Target, an integrase from Alphaproteobacteria (possibly a single domain): MIEIISDLPVSSLRQRMIDEMNMRRFARKTQIDYIRHVERFAYYLGRPPDTATPEDLRQFQIDQRDAGVGLPTMNSIVSALRFFFTRTLDRPDLSRRLYWTCNGCIIASLQSSVRLR

Starting nanobody, numbered sequentially along the chain: QVQLQESGGGLVQAGGSLRLSCAASGRTSSIYNVGWFRQAPGKEREFVATVMLAFDLTVYADFVKGRFTLSRDNAKNMVYLQMNSLKPEDTAVYYCGASLNRGDWRIAENYDYWGQGTQVTVSS

Backbone model:
Amino acid sequence: MIEIISDLPVSSLRQRMIDEMNMRRFARKTQIDYIRHVERFAYYLGRPPDTATPEDLRQFQIDQRDAGVGLPTMNSIVSALRFFFTRTLDRPDLSRRLYWTCNGCIIASLQSSVRLR
Amino acid sequence: QVQLQESGGGLVQAGGSLRLSCAASGRTSSIYNVGWFRQAPGKEREFVATVMLAFDLTVYADFVKGRFTLSRDNAKNMVYLQMNSLKPEDTAVYYCGASLNRGDWRIAENYDYWGQGTQVTVSS
């Protein structure tokens, strides 16, 4: 049995996400905000964010709304989480489960009609 | 294959501060979380704070309310718990735990390795 290769670094999810943002030339403030939003979700979840399920995402958004989080902040969180799931975790299936929110907007994901931005 | 050793406990007056240290050694590359729990006599171990190493994310129990700060030294495999504004109800044995799994990090049963504990006593 090949034992543990203990001197090889395990790539951090945080660093992976940062590398993806750097490759896409995200502004520093956007990067800080995206990291904070993933941290907010992970804190809510109580588990590593890569273990999230579609049901977790649905409930998270409901609870943020019920706690009074404003629409701009809710949509900023959606942007950050979609980027994280798609680009860092290669889970676009989870990204499709996040709903955009606004007055009169068409919420994409589980609906039969979709309006993508 | 992971050894944890706590230090920094002791007796302190209410309102005082202590810094707990947890040294991890052995095959630490597979550790997912390092966290602090506490146990008062006759009670179960209670979640205090943890860090998810892969995202460098620190999480605190609600009762902490900004009084404690968890930090780490990447080069030394050390995790620290700075405890400020200590209250008599913070009196407990504090344990450092390491988890190798992806379960809920607030649940003691998801931690695979434990230190021996360090006593923190806060007098009024």

All structures and binding effects here were computed rather than measured, so experiments might show otherwise.

## Design 1: F55P

Carrying F55P, the complex was predicted to be far less stable than with the starting design, which remained the running best. Phe55, in the binder's CDR2, had packed against target Leu13, Arg14, Ile35, Val38 and Glu39 and made a backbone hydrogen bond to Arg14. The variant could not be placed reliably, plausibly because proline is too short to fill this site and constrains the loop.

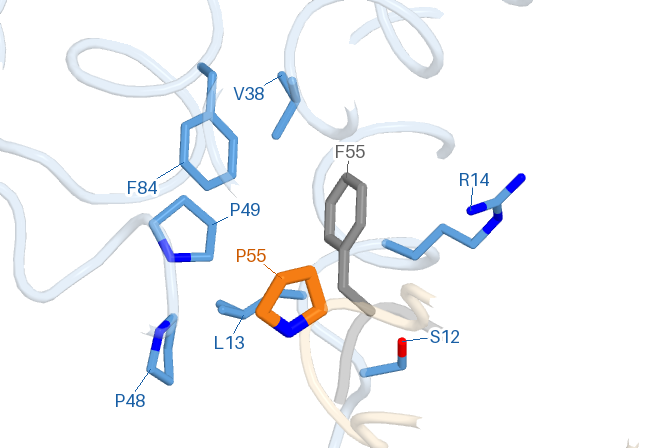
F55P laid onto the earlier pose near target Leu13, Arg14 and Val38, with the old side chain gray, the new one orange and target residues blue. Here and below, any dashes link polar atoms that lie close in one sampled model; the text counts only contacts that most of the models share.

## Design 2: F55I

Given F55I, the model expected greatly diminished binding. No dependable binding mode emerged. Isoleucine is hydrophobic, but its shorter, branched side chain probably could not reproduce the ring's reach from target Leu13 to Val38.

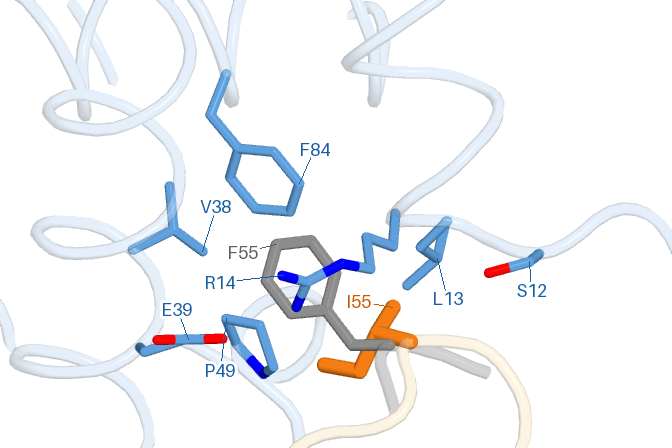
F55I laid onto the earlier pose near target Leu13, Val38 and Glu39.

## Design 3: F55D

The F55D variant was predicted to bind less avidly than the running best. The binder shifted, and Asp55 made backbone hydrogen bonds with target Leu13 and Arg14 and packed against Leu13, but lost Ile35, Val38 and Glu39. It also lay near the like charge of target Asp50. New contacts, from binder Phe47 to Tyr43 and binder Asp56 to Arg14, apparently compensated only in part.

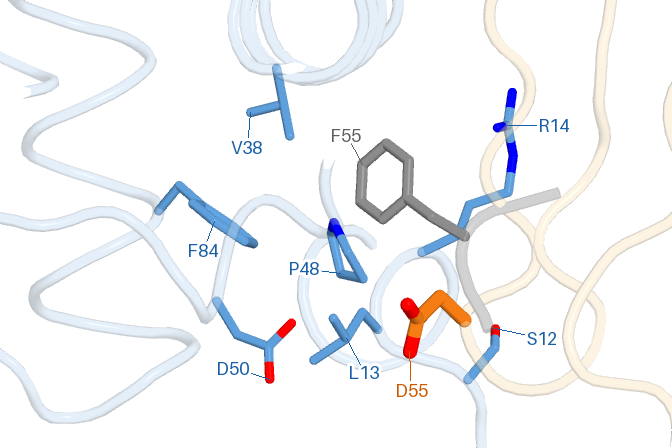
F55D near target Leu13, Arg14 and Asp50.

## Design 4: V59S

With V59S, the complex was expected to form far less readily. Val59 of CDR2 had rested against target Tyr43, and the serine variant had no credible pose. A small hydroxyl side chain is probably a poor substitute for nonpolar packing on that ring.

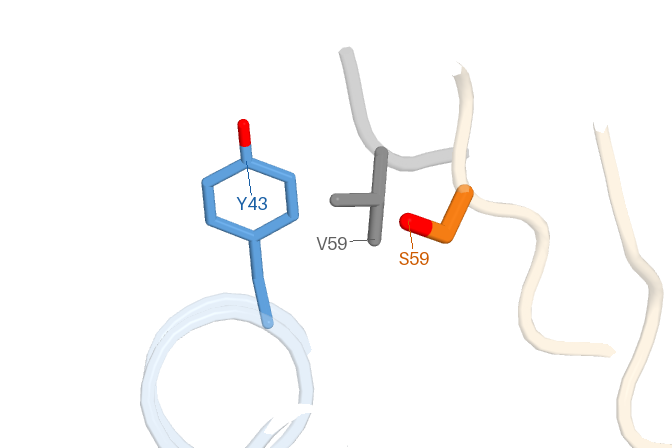
V59S beside target Tyr43.

## Design 5: R106H

R106H was predicted to be about neutral for binding and was not kept. Arg106 of CDR3 had only grazed target Leu45 and Gly46. The pose shifted and His106 made no lasting contact, suggesting that the arginine contributed little at this stage.

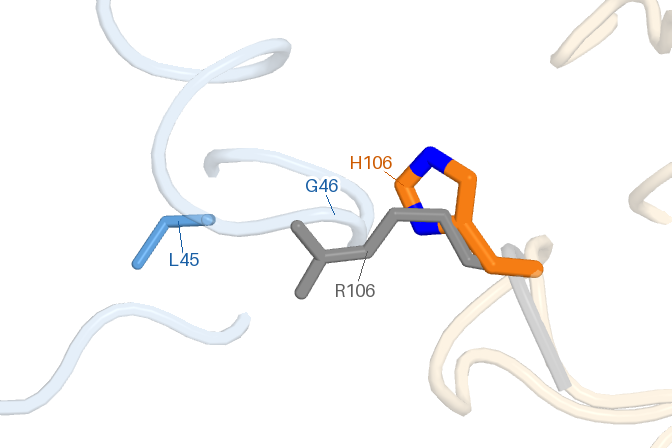
R106H near target Leu45 and Gly46.

## Design 6: D104K

The D104K variant was a predicted improvement and became the running best. In CDR3, Asp104 had scarcely reached target Gly46 and Arg47, whereas Lys104 packed against both. Because Arg47 is also positive, the gain more likely came from lysine's long aliphatic stem lying along this target loop than from charge pairing.

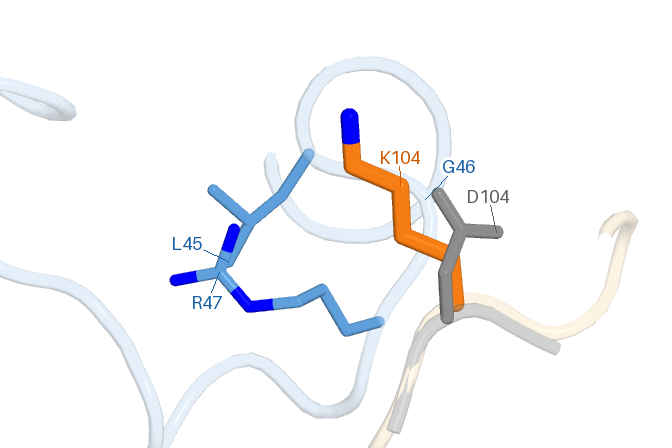
D104K beside target Leu45, Gly46 and Arg47.

## Design 7: G103I

With G103I added, the modelled complex appeared far less stable than the running best. Gly103 of CDR3 had brushed target Gly46, Arg47 and Pro48, and the variant found no reliable pose. Isoleucine may have crowded that loop or prevented a backbone turn accessible to glycine.

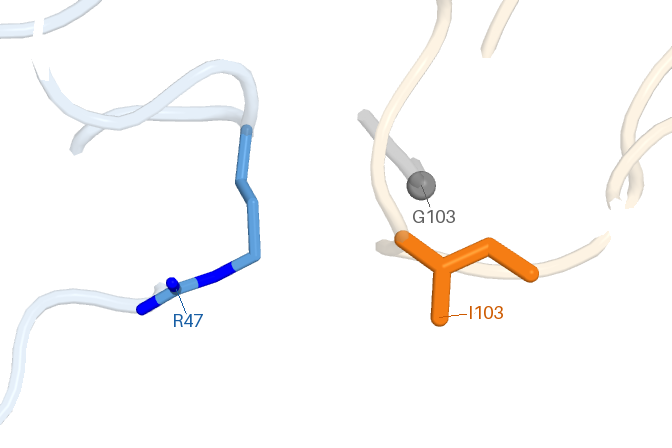
G103I near target Arg47.

## Design 8: M52K

For M52K, the model expected much weaker binding. Met52 of CDR2 had packed against target Pro48 and Pro49, and the lysine variant could not be positioned with confidence. Lysine is similarly long and flexible, but would probably bring an unpaired charge onto a nonpolar surface close to target Arg47.

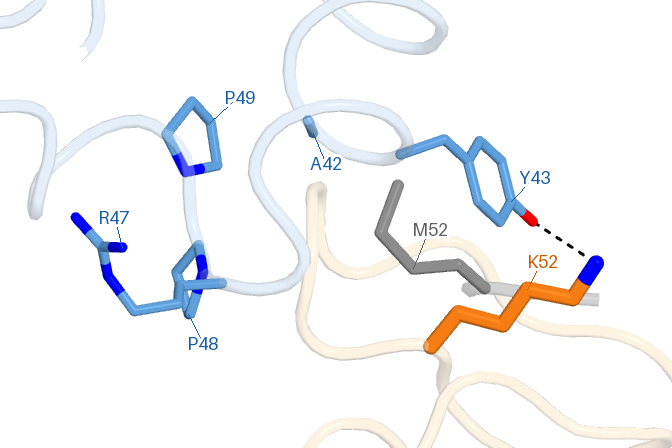
M52K near target Arg47, Pro48 and Pro49.

## Design 9: F55V

The F55V variant was predicted to bind far less avidly than the running best. By this stage, Phe55 also packed against target Pro49 and Phe84. Valine, like isoleucine, gave no trustworthy pose, again suggesting that a small hydrophobic group could not span the site.

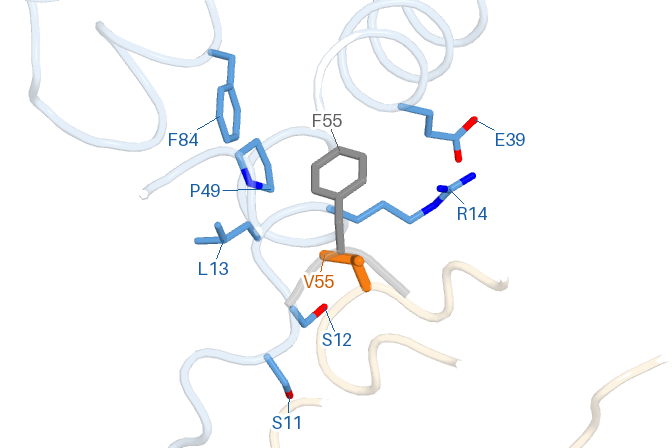
F55V laid onto the earlier pose near target Leu13, Pro49 and Phe84.

## Design 10: S29P

With S29P, the complex was expected to form more readily, and the mutation joined D104K in the running best. Neither serine nor proline at this CDR1 position touched the target consistently, so contacts did not explain the gain. Proline may have stiffened the loop in a useful shape.

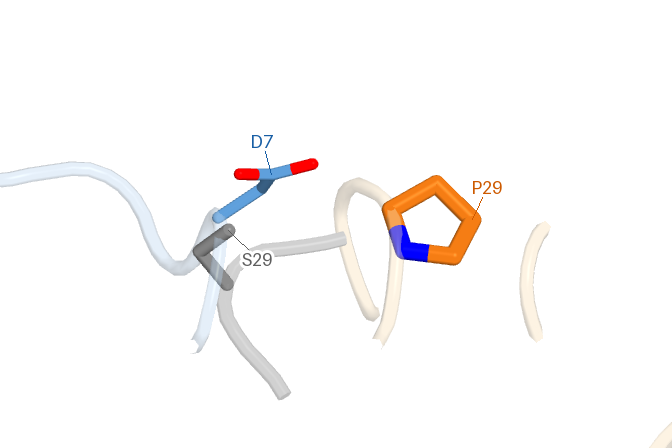
S29P near target Asp7, with the old binder laid onto the new pose.

## Design 11: W105L

W105L was predicted to destabilize binding. Trp105 of CDR3 had packed against target Ala42, Tyr43, Gly46 and Arg47, with a backbone hydrogen bond to Gly46. Leu105 retained only the bond and packing with Gly46. Binder Lys104 exchanged its packing on Gly46 for a hydrogen bond to the backbone of target Leu45, among other rearrangements. A branched side chain may lie less well on the glycine than a flat ring.

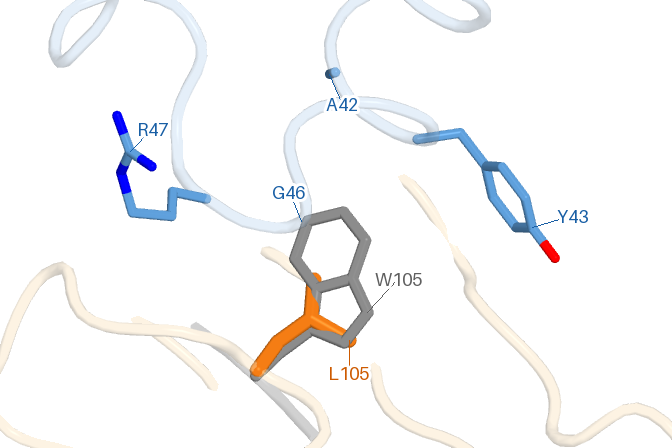
W105L near target Ala42, Tyr43, Gly46 and Arg47.

## Design 12: W105Y

The W105Y variant was modelled as an improved binder and became the running best, alongside S29P+D104K. Like leucine, Tyr105 kept only the backbone bond and packing with target Gly46. Binder Met52 gave up target Pro49 and gained Ala42 and Arg47. Tryptophan's wider reach was thus dispensable, and tyrosine may have preserved a flat face on Gly46 while leaving room for Met52.

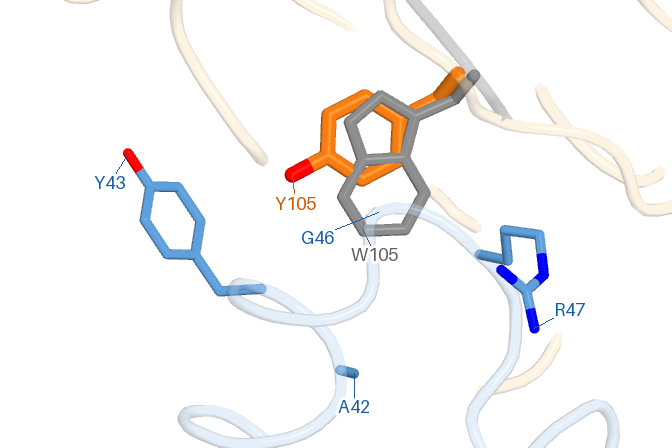
W105Y near target Ala42, Tyr43, Gly46 and Arg47.

## Design 13: D56Y

Carrying D56Y, the complex was computed to be far less stable than the running best. Asp56 of CDR2 had hydrogen-bonded to target Ser12, whereas Tyr56 merely skimmed Arg14. Binder Leu57 gained packing on Ala42 and Tyr43, but Phe55 lost Phe84 and Met52 lost Ala42. The short polar side chain probably helped seat CDR2.

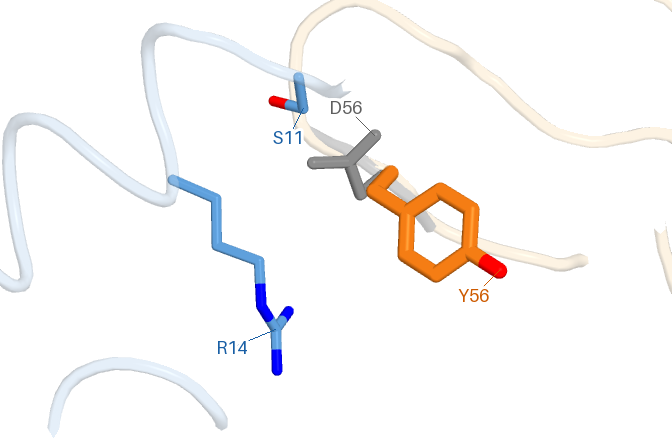
D56Y near target Ser11 and Arg14, with the old binder laid onto the new pose.

## Design 14: F55Y

Given F55Y, the model expected sharply reduced binding. Although the ring was retained, no convincing pose remained. The largely nonpolar site formed by target Leu13, Ile35, Val38, Pro49 and Phe84 may offer neither room nor a partner for a hydroxyl group.

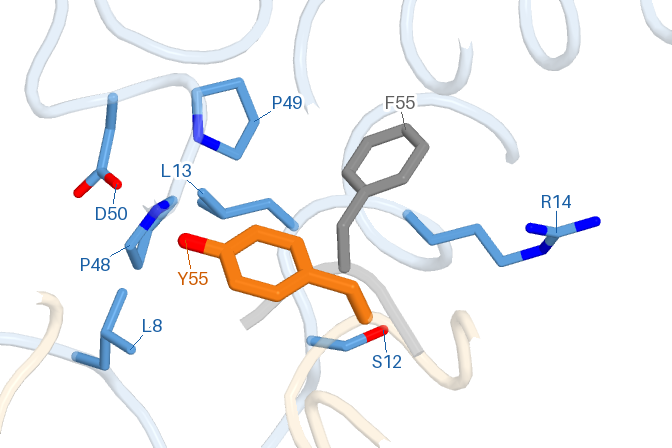
F55Y laid onto the earlier pose near target Leu13, Arg14 and Pro49.

## Design 15: Y105H

The Y105H variant was predicted to bind far less avidly than the running best. His105 kept the same backbone bond and packing with target Gly46, while the contact with target Ala42 passed from binder Met52 to Leu57. These modest changes did not account for so large a loss, though the smaller, more polar ring may suit the surface poorly.

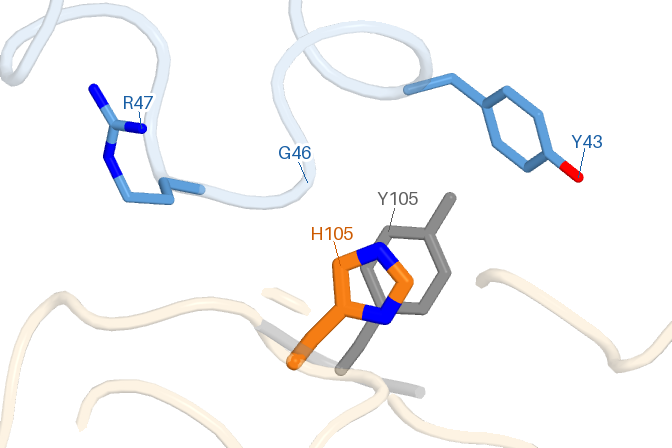
Y105H near target Tyr43, Gly46 and Arg47.

## Design 16: Y32K

With Y32K, the complex was expected to form much less readily. Tyr32 of CDR1 had made no persistent target contact, yet the variant lacked a reliable pose. Any explanation is therefore tentative, but the ring may have supported the binder's own loops.

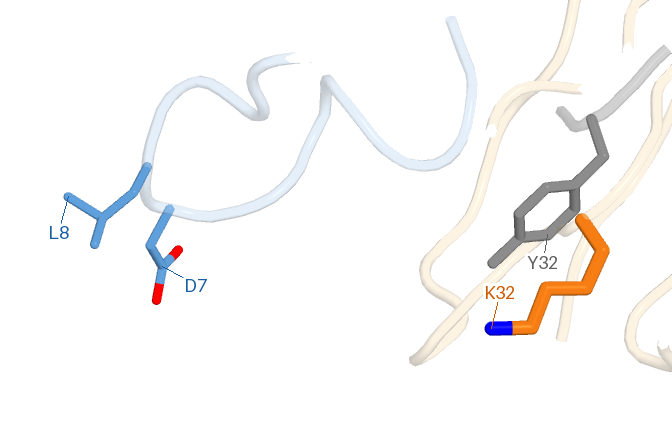
Y32K with target Asp7 and Leu8.

## Design 17: L57Q

L57Q was predicted to be strongly destabilizing for binding. Leu57 of CDR2 had packed against Glu39 on a target helix, and no well-defined pose survived its replacement. Despite the glutamate's charge, this contact probably depended on its nonpolar stem, which suits leucine better than glutamine.

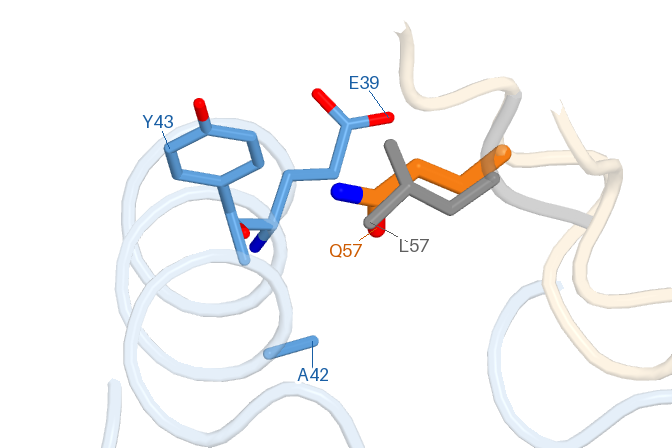
L57Q laid onto the earlier pose near target Glu39, Ala42 and Tyr43.

## Design 18: A54D

The A54D variant was modelled as a severely impaired binder. Ala54 of CDR2 had made a backbone hydrogen bond with target Leu13 and packed against Pro48. Asp54 lost both and lay near target Asp50, which probably repelled it. In the shifted pose, binder Arg27 reached target Ile5, but Phe55 lost Ile35.

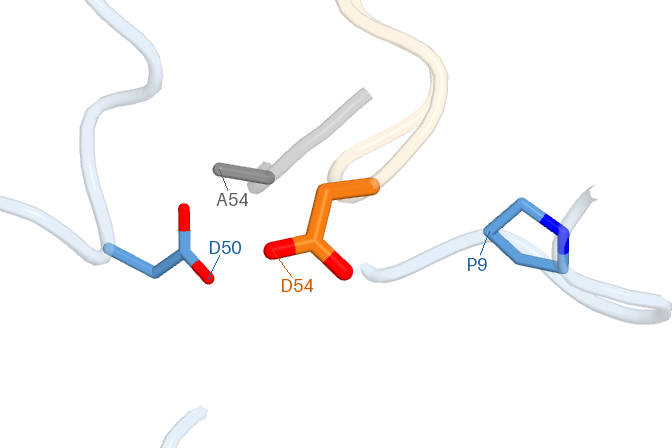
A54D near target Pro9 and Asp50, with the old binder laid onto the new pose.

## The final design and what the target favors

The best design overall was Design 12, carrying S29P+D104K+W105Y. It had a confidently modelled interface and was predicted to bind far better than the starting nanobody.

Final sequence: QVQLQESGGGLVQAGGSLRLSCAASGRTPSIYNVGWFRQAPGKEREFVATVMLAFDLTVYADFVKGRFTLSRDNAKNMVYLQMNSLKPEDTAVYYCGASLNRGKYRIAENYDYWGQGTQVTVSS

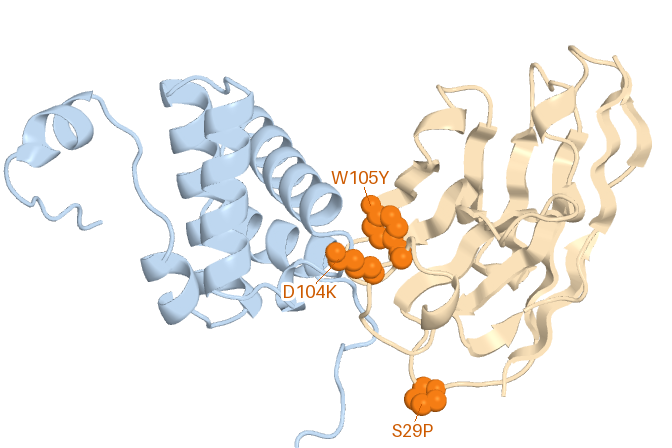
The final complex, with the target pale blue, the binder pale orange and the side chains changed by S29P+D104K+W105Y as orange spheres.

The predictions favored a closely fitted, mostly nonpolar CDR2. Binder Phe55 occupied the site around target Leu13, Ile35, Val38, Pro49 and Phe84, and every replacement tried fared worse. Around it, they favored uncharged Met52 against target Ala42, Arg47 and Pro48, small Ala54 beside Leu13, Asp56 bonded to Ser12, and hydrophobic Leu57 and Val59 against Glu39 and Tyr43.

In CDR3, they favored glycine at 103, lysine at 104 and tyrosine at 105 along the target's Gly46 to Pro48 loop. Binder Arg102 formed a salt bridge with target Asp50 and Arg106 finally hydrogen-bonded to Tyr43, though neither interaction was tested directly. In CDR1, Pro29 and Tyr32 were preferred despite lacking steady target contacts.

The predictions argued against acidic side chains near target Asp50, added polarity at binder positions 52, 55, 57 and 59, bulk at 56 or 103, and leucine or histidine at 105.